Mutations in an antibody Fv against a DUF2750 domain-containing protein

The target is a DUF2750 domain-containing protein from Alteromonadaceae.

Target sequence: MTQTFSDLIAMDAEQRAEYTFTALLSQGQLWGLTQKAVWAMLSAEGDACTPLFPDQQTAQHWSDVHFPGAKARAISLDELQNTLFSQWQPDEVMLMLFPVVREEDAIVVKIDEMQQAIAEEQAR

Starting Fv, numbered sequentially along each chain: VH: QVQLQQSGAELVRAGSSVKMSCKASGYDGILERMNWVKQRPGQGLEWIGYIGFIFGRASYNEKFKGKTTLTVDRSSSTAYMQLRSLTSEDAAVYFCARDGDVNDPYYYHAMDSWGQGTTLTVSS VL: DIQMTQTTSSLSASLGDRVTISCRASQDISKYLNWYQQKPDGTVKLLIYYASSLHSGVPSRFSGSGSGTDYSLTISNLEHEDIATYFCQQSFSRPYTFGGGTKLEIK

Predicted starting complex, target first:
Amino acid sequence: MTQTFSDLIAMDAEQRAEYTFTALLSQGQLWGLTQKAVWAMLSAEGDACTPLFPDQQTAQHWSDVHFPGAKARAISLDELQNTLFSQWQPDEVMLMLFPVVREEDAIVVKIDEMQQAIAEEQAR
Amino acid sequence: QVQLQQSGAELVRAGSSVKMSCKASGYDGILERMNWVKQRPGQGLEWIGYIGFIFGRASYNEKFKGKTTLTVDRSSSTAYMQLRSLTSEDAAVYFCARDGDVNDPYYYHAMDSWGQGTTLTVSS
Amino acid sequence: DIQMTQTTSSLSASLGDRVTISCRASQDISKYLNWYQQKPDGTVKLLIYYASSLHSGVPSRFSGSGSGTDYSLTISNLEHEDIATYFCQQSFSRPYTFGGGTKLEIK
Repeated sequence: MTQTFSDLIAMDAEQRAEYTFTALLSQGQLWGLTQKAVWAMLSAEGDACTPLFPDQQTAQHWSDVHFPGAKARAISLDELQNTLFSQWQPDEVMLMLFPVVREEDAIVVKIDEMQQAIAEEQAR
Repeated sequence: QVQLQQSGAELVRAGSSVKMSCKASGYDGILERMNWVKQRPGQGLEWIGYIGFIFGRASYNEKFKGKTTLTVDRSSSTAYMQLRSLTSEDAAVYFCARDGDVNDPYYYHAMDSWGQGTTLTVSS
Repeated sequence: DIQMTQTTSSLSASLGDRVTISCRASQDISKYLNWYQQKPDGTVKLLIYYASSLHSGVPSRFSGSGSGTDYSLTISNLEHEDIATYFCQQSFSRPYTFGGGTKLEIK
């Protein structure tokens, strides 16, 4: 892994989403935000969404500005697929991939889109 | 080594639509964004837009919004570009070109592999 | 939109020569500047990315330099295979834009 923190937050929204997906599969985990043992939720275009990040530093940096009091928490690929998606799906929670402080744009995906992308890449 | 194989030359009547393809092979890892570039005879290059393979999200040059639709089939590693309401202005060679490795923020912004081009001729 | 200008549209040089192709952006693009080679048969290849980084497999006689708004591609020790059109392209902001190209001929 040759990416610095500065390199990661300089990426555009599409690259950040792709990098985060790549990190999930190569590292086996993502990072979410929790506050008082509850996943951080925010509104994006009227939908509830939860931010997900490729590493702890990027998660905490964004959280310190946009969701103070939240803590970065590692999520294994197994926990994501077998527990969290099932818990989040009934409420139609969207996934906001790697937001940054520098700009407001971030890619937001549905859980079924993420599940399909994971399944297709794993079948390769 | 990545190779991009584009569909064959097209001769299409003005007013109709055409859909051309770009199949990626020889890559290792997760397939990144595919760019589409237009070159009219004896002229320079125009960026049409790109689409990400992971989530199927496209970004368009404003000039080509309404004219073009970019899609992907993730399972076959194939990108598609549809042009609608064809006119003589659409007669050109169209290239697909892949972005560089998502893990390198400087290289990712470069189109590191190009297809051979698809020639579109528009008849009256 | 960021305008990319290659003032020289065509250039004629001899084998073994050193040539420099200039590219100017209408605003600071922070070295997000790529160079492409299009051979006469239409094939396109990446030469240089991020202003000065040499793409894998490209001969070292190609080099890039520049910052801010002014960039250049230098080809040393010209060979017959260097007959091509050279395009600069900014990837700093969308829409990505190309220079008009510089056609290199060997006399």

All structures here are modeled, and every effect on binding is a prediction rather than a measurement.

1. Heavy-chain R57M, N103L and P105L alter CDR-H2 and CDR-H3. R57 forms a salt bridge with target E113 and hydrogen-bonds to the V108 backbone, N103 contacts target Q3 and Y19, and P105 rests against target Q3 and D7. The candidate ranks far lower than the starting Fv, which remains the parent sequence. No reliable complex emerges, so loss of the arginine's polar bonds is only a possible cause.

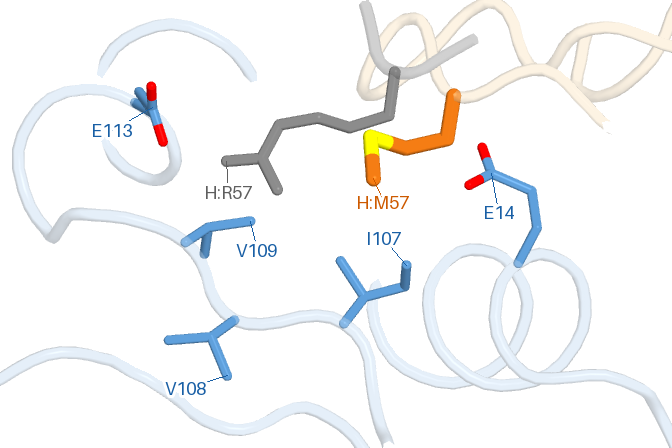
Heavy-chain R57M near target V108 and E113, with the old side chain gray, the new one orange and target residues blue. These views use one predicted model apiece and draw its polar contacts as dashes; some don't hold up in repeat predictions, and the text doesn't count them.

2. Heavy-chain E32Y, G56D and D99N change each heavy-chain CDR. E32 grazes target E18, while G56 and D99 make no lasting target contact. The result is a large predicted gain, and all three mutations enter the parent sequence. Y32 lies against target E18 and hydrogen-bonds to T22, and heavy-chain R33 trades packing against target E18 for a salt bridge with E14. D56 and N99 remain unengaged. Replacing a carboxylate beside an acidic helix plausibly relieves repulsion, although the tyrosine's contribution is not isolated.

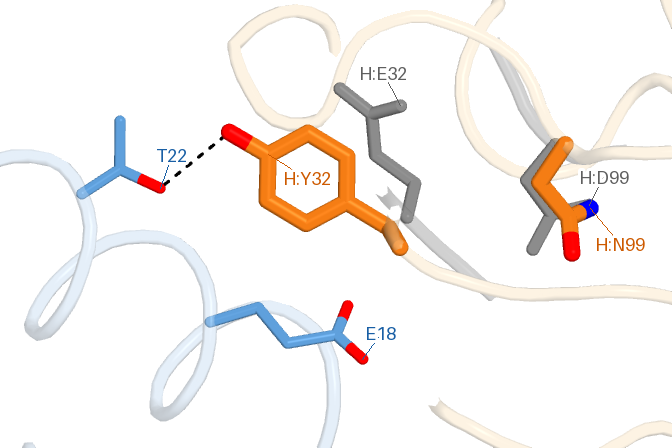
Heavy-chain E32Y and D99N with target E18 and T22.

3. In CDR-H3, heavy-chain P105H and Y108K replace a proline touching target D7 and a tyrosine that contacts target Q15 and hydrogen-bonds to E18. This candidate is predicted to bind much more weakly than the parent sequence. H105 meets target Q3 and D7, while K108 turns toward target Q3 and M11. These contacts apparently cannot substitute for the tyrosine's, though losing proline's rigidity may also matter.

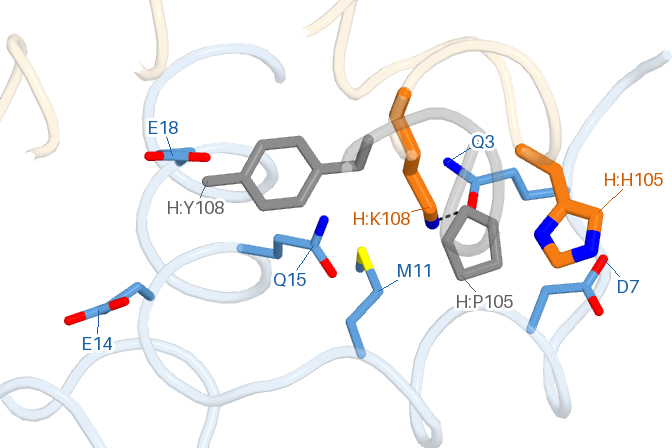
Heavy-chain P105H and Y108K with target Q3, D7, M11, Q15 and E18.

4. Heavy-chain G29N changes a CDR-H1 glycine that skims target E121, and R57K replaces the arginine bonded to target V108 and E113. The pair ranks lower. N29 gains a backbone hydrogen bond with target R124, but K57 merely leans against target I107. Positive charge alone seems insufficient at position 57, where arginine offers longer reach and more hydrogen-bond donors.

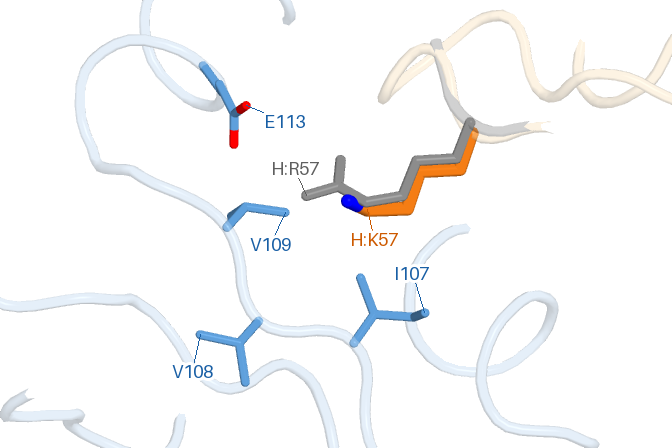
Heavy-chain R57K with target I107, V108 and E113.

5. Heavy-chain F55V and V102T alter two nonpolar contacts. F55 in CDR-H2 sits among target A17, F21, L97, V109 and M114, while V102 in CDR-H3 touches target E18, Y19 and T22 and makes a backbone hydrogen bond with Q15. A large predicted loss follows. T102 gives up only target E18, whereas V55 reaches just target I107, and the salt bridge from heavy-chain R57 disappears. Vacating the hydrophobic patch is the likelier cause.

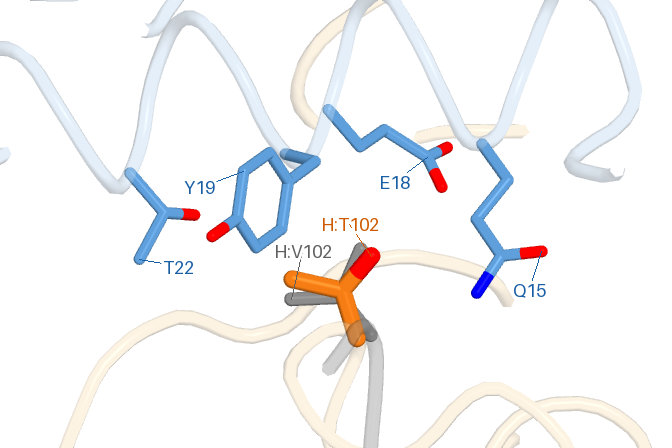
Heavy-chain V102T with target Q15, E18, Y19 and T22.

6. Heavy-chain Y32L and R57Y replace the tyrosine contacting target E18 and T22 and the arginine holding target V108 and E113. The candidate is predicted to bind more weakly. L32 still touches target E18 but cannot hydrogen-bond to T22, and Y57 swings toward target E14 and E18. Its new hydrogen bond with E18 probably fails to repay the polar bonds lost.

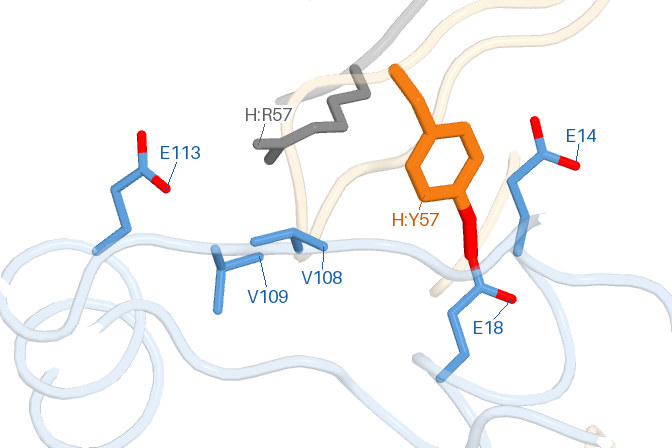
Heavy-chain R57Y with target E14, E18, V108 and E113.

7. Heavy-chain G29Y and N103Y accompany light-chain R94L in CDR-L3. G29 lies at the edge of target E121, N103 contacts target Q3 and Y19, and R94 forms a salt bridge with target E14. The combination ranks lower. Y29 only brushes target R124, Y103 keeps its neighbors without the backbone hydrogen bond to target Q3, and L94 disengages. The missing charge pair and reduced packing by heavy-chain I30 and Y32 may both contribute.

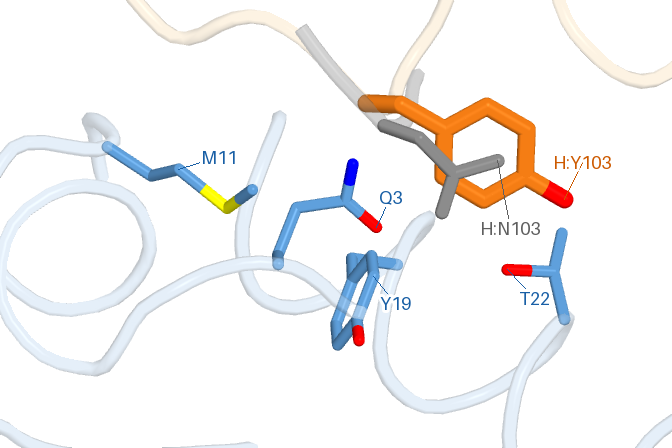
Heavy-chain N103Y with target Q3 and Y19.

8. Heavy-chain G29W, N103D and Y108K change residues lying beside target E121, against Q3 and Y19, and against Q15 and E18, respectively. The predicted loss is large. The modeled complex is too uncertain for contacts to explain it, although Y108K is shared with candidate 3, which also ranks far lower.

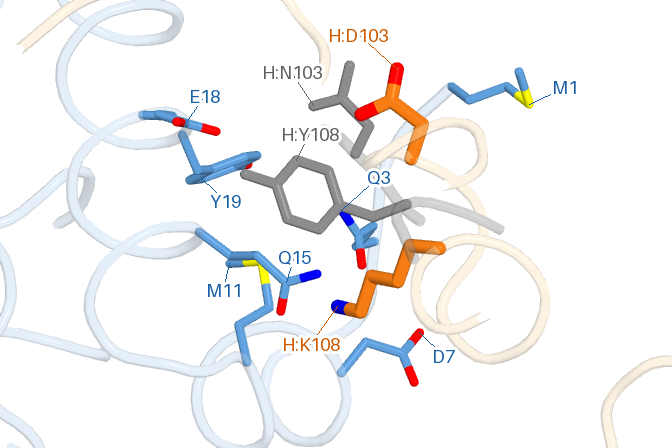
Heavy-chain N103D and Y108K with target Q3, Q15, E18 and Y19.

9. Heavy-chain G29S, I30V and Y108A alter the glycine near target E121, the isoleucine against target F21, T22 and E121, and the tyrosine on target Q15 and E18. This Fv is predicted to bind much more weakly. S29 and A108 make only glancing contacts, V30 retains just target E121, and heavy-chain Y32 loses its hydrogen bond. Shrinking side chains in two loops at once likely loosens the fit along the helix.

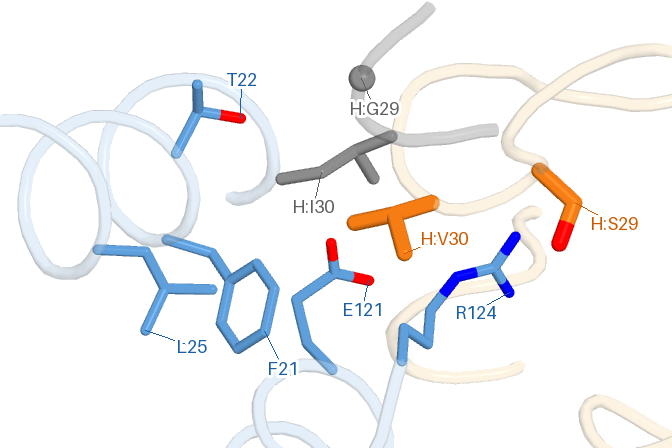
Heavy-chain G29S and I30V with target F21, T22, E121 and R124.

10. Heavy-chain I30V is next paired with Y32P, changing the residues that touch target F21, T22 and E121, and target E18 and T22, respectively. The candidate ranks lower than the parent sequence. Here V30 preserves the isoleucine's contacts, while P32 makes none that persist. This points toward the missing tyrosine, or proline's constraint on CDR-H1, as the cause.

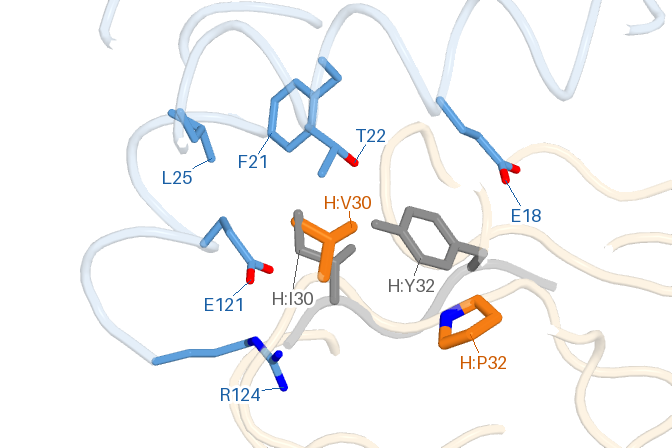
Heavy-chain I30V and Y32P with target E18, F21, T22 and E121.

11. Heavy-chain R33L and Y50H replace a CDR-H1 arginine paired with target D12 and E14 and a CDR-H2 tyrosine that grazes E14. The outcome is a predicted loss. L33 lies against target E14, Q15 and E18, and H50 hydrogen-bonds to target D12 and E14, while heavy-chain Y32 loses its bond to target T22. Neutral contacts probably suit this acidic patch less well than salt bridges do.

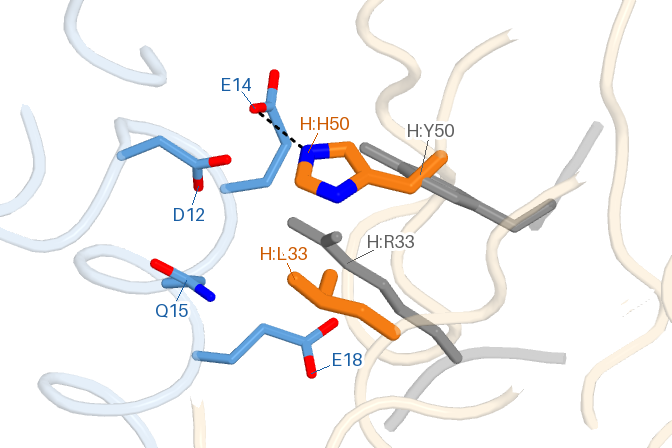
Heavy-chain R33L and Y50H with target D12, E14, Q15 and E18.

12. Heavy-chain I30R, Y32N and I54N change a cluster along one target helix. I30 touches target F21, T22 and E121, Y32 meets target E18 and T22, and I54 covers target E18 and F21. The candidate ranks far lower. R30 pairs with target E121 but approaches the like-charged R124, N32 disengages, and N54 keeps only target F21. Lost nonpolar packing is a likely explanation.

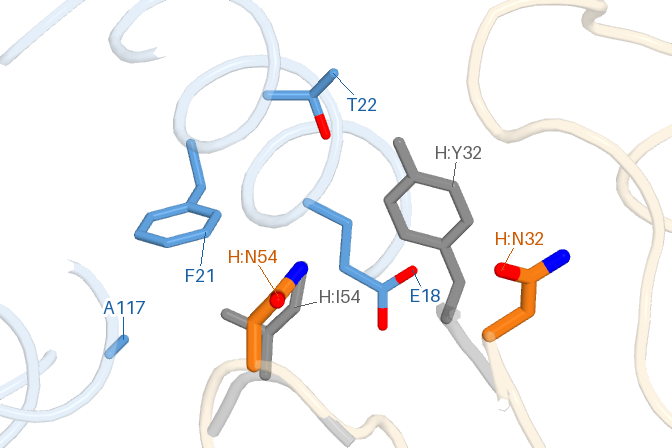
Heavy-chain Y32N and I54N with target E18, F21 and T22.

13. Heavy-chain I30H and G52K replace the isoleucine against target F21, T22 and E121 and a CDR-H2 glycine just within reach of target E18. Much weaker binding is predicted. H30 has no stable partner, K52 only skims target E14 and E18, and heavy-chain F55 shifts from target A17 and F21 toward E113 and A117. Histidine may fit poorly, or lysine's bulk may displace CDR-H2.

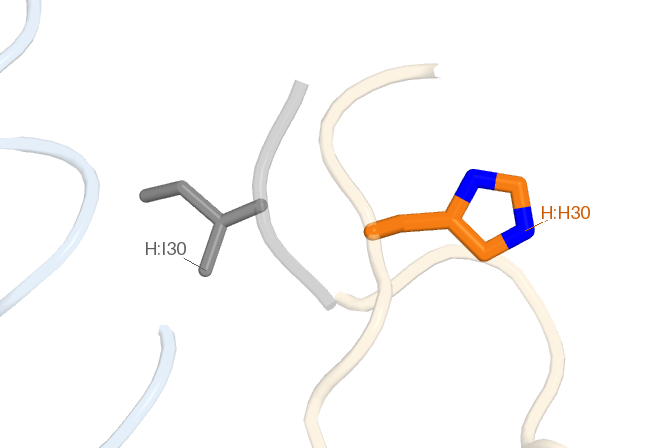
Heavy-chain I30H, with the old binder overlaid on the new pose and no target residue close enough to draw.

14. Heavy-chain Y50T and P105L replace the tyrosine at the fringe of target E14 and the proline resting on target D7. The candidate is predicted to bind more tightly and becomes the parent sequence. T50 makes no lasting contact, but L105 spans target D7, A10 and M11. Heavy-chain R33 releases target D12 and settles against E14 and E18. Leucine's broader nonpolar contact plausibly helps, though the two mutations are not separated.

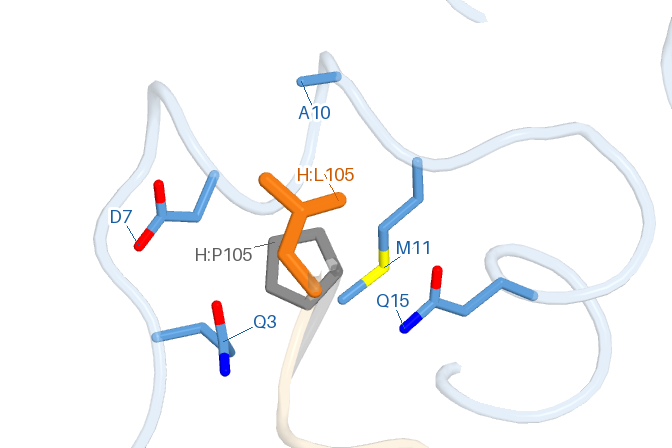
Heavy-chain P105L with target D7, A10 and M11.

15. Heavy-chain I30D, I54M and L105I alter aliphatic residues touching target F21, T22 and E121; E18 and F21; and D7, A10 and M11, respectively. Against the new parent sequence, the predicted loss is large. M54 keeps the same partners, I105 loses target A10, and D30 disengages, while heavy-chain Y32 and V102 lose their contacts with target T22. A carboxylate beside target F21 and E121 seems the most disruptive change.

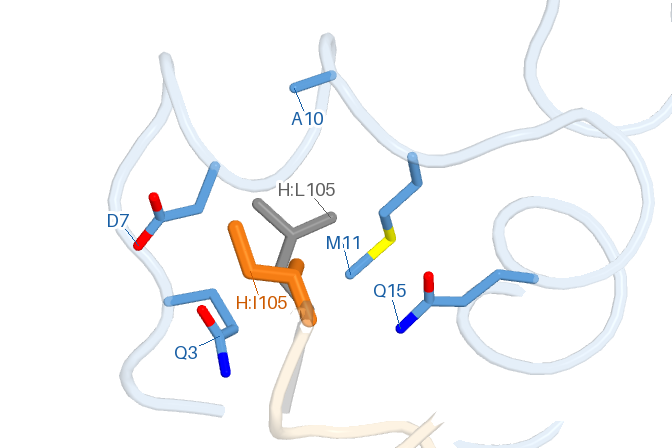
Heavy-chain L105I with target D7, A10 and M11.

The best design overall is candidate 14, which carries heavy-chain E32Y, Y50T, G56D, D99N and P105L and is predicted to bind much more tightly than the starting Fv.

Final sequence: VH: QVQLQQSGAELVRAGSSVKMSCKASGYDGILYRMNWVKQRPGQGLEWIGTIGFIFDRASYNEKFKGKTTLTVDRSSSTAYMQLRSLTSEDAAVYFCARNGDVNDLYYYHAMDSWGQGTTLTVSS VL: DIQMTQTTSSLSASLGDRVTISCRASQDISKYLNWYQQKPDGTVKLLIYYASSLHSGVPSRFSGSGSGTDYSLTISNLEHEDIATYFCQQSFSRPYTFGGGTKLEIK

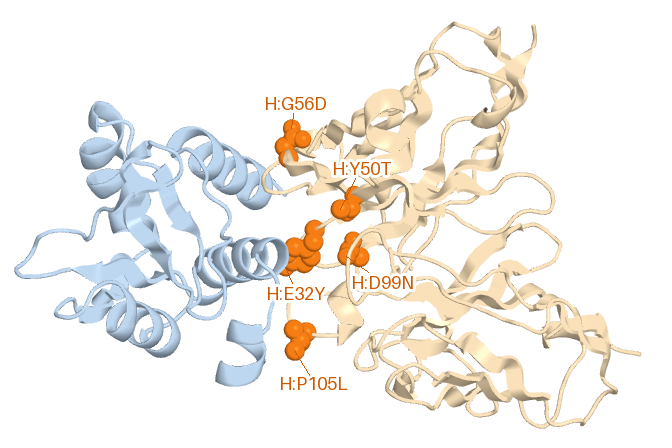
The final complex, with the target pale blue, the binder pale orange and side chains that differ from the start as orange spheres.

For this target, the predictions favor nonpolar packing bordered by arginines. On the heavy chain, that means aromatic F55 in the patch around target F21, L97 and M114, aliphatic I30, I54 and V102 along the helix bearing target E18 and T22, and leucine at 105 over target A10 and M11. Heavy-chain Y32 and Y108 combine ring packing with hydrogen bonds to target T22 and E18, respectively. Heavy-chain R33 and light-chain R94 pair with target E14, heavy-chain R57 with target E113, and the unvaried heavy-chain framework residue R74 with target E120 and E121.

The predictions disfavor polar or charged residues at heavy-chain position 30, loss of the rings at heavy-chain 32, 55 and 108, and replacement of the tested arginines, even by lysine at heavy-chain 57. Because every candidate combines mutations, these preferences for individual positions remain inferences.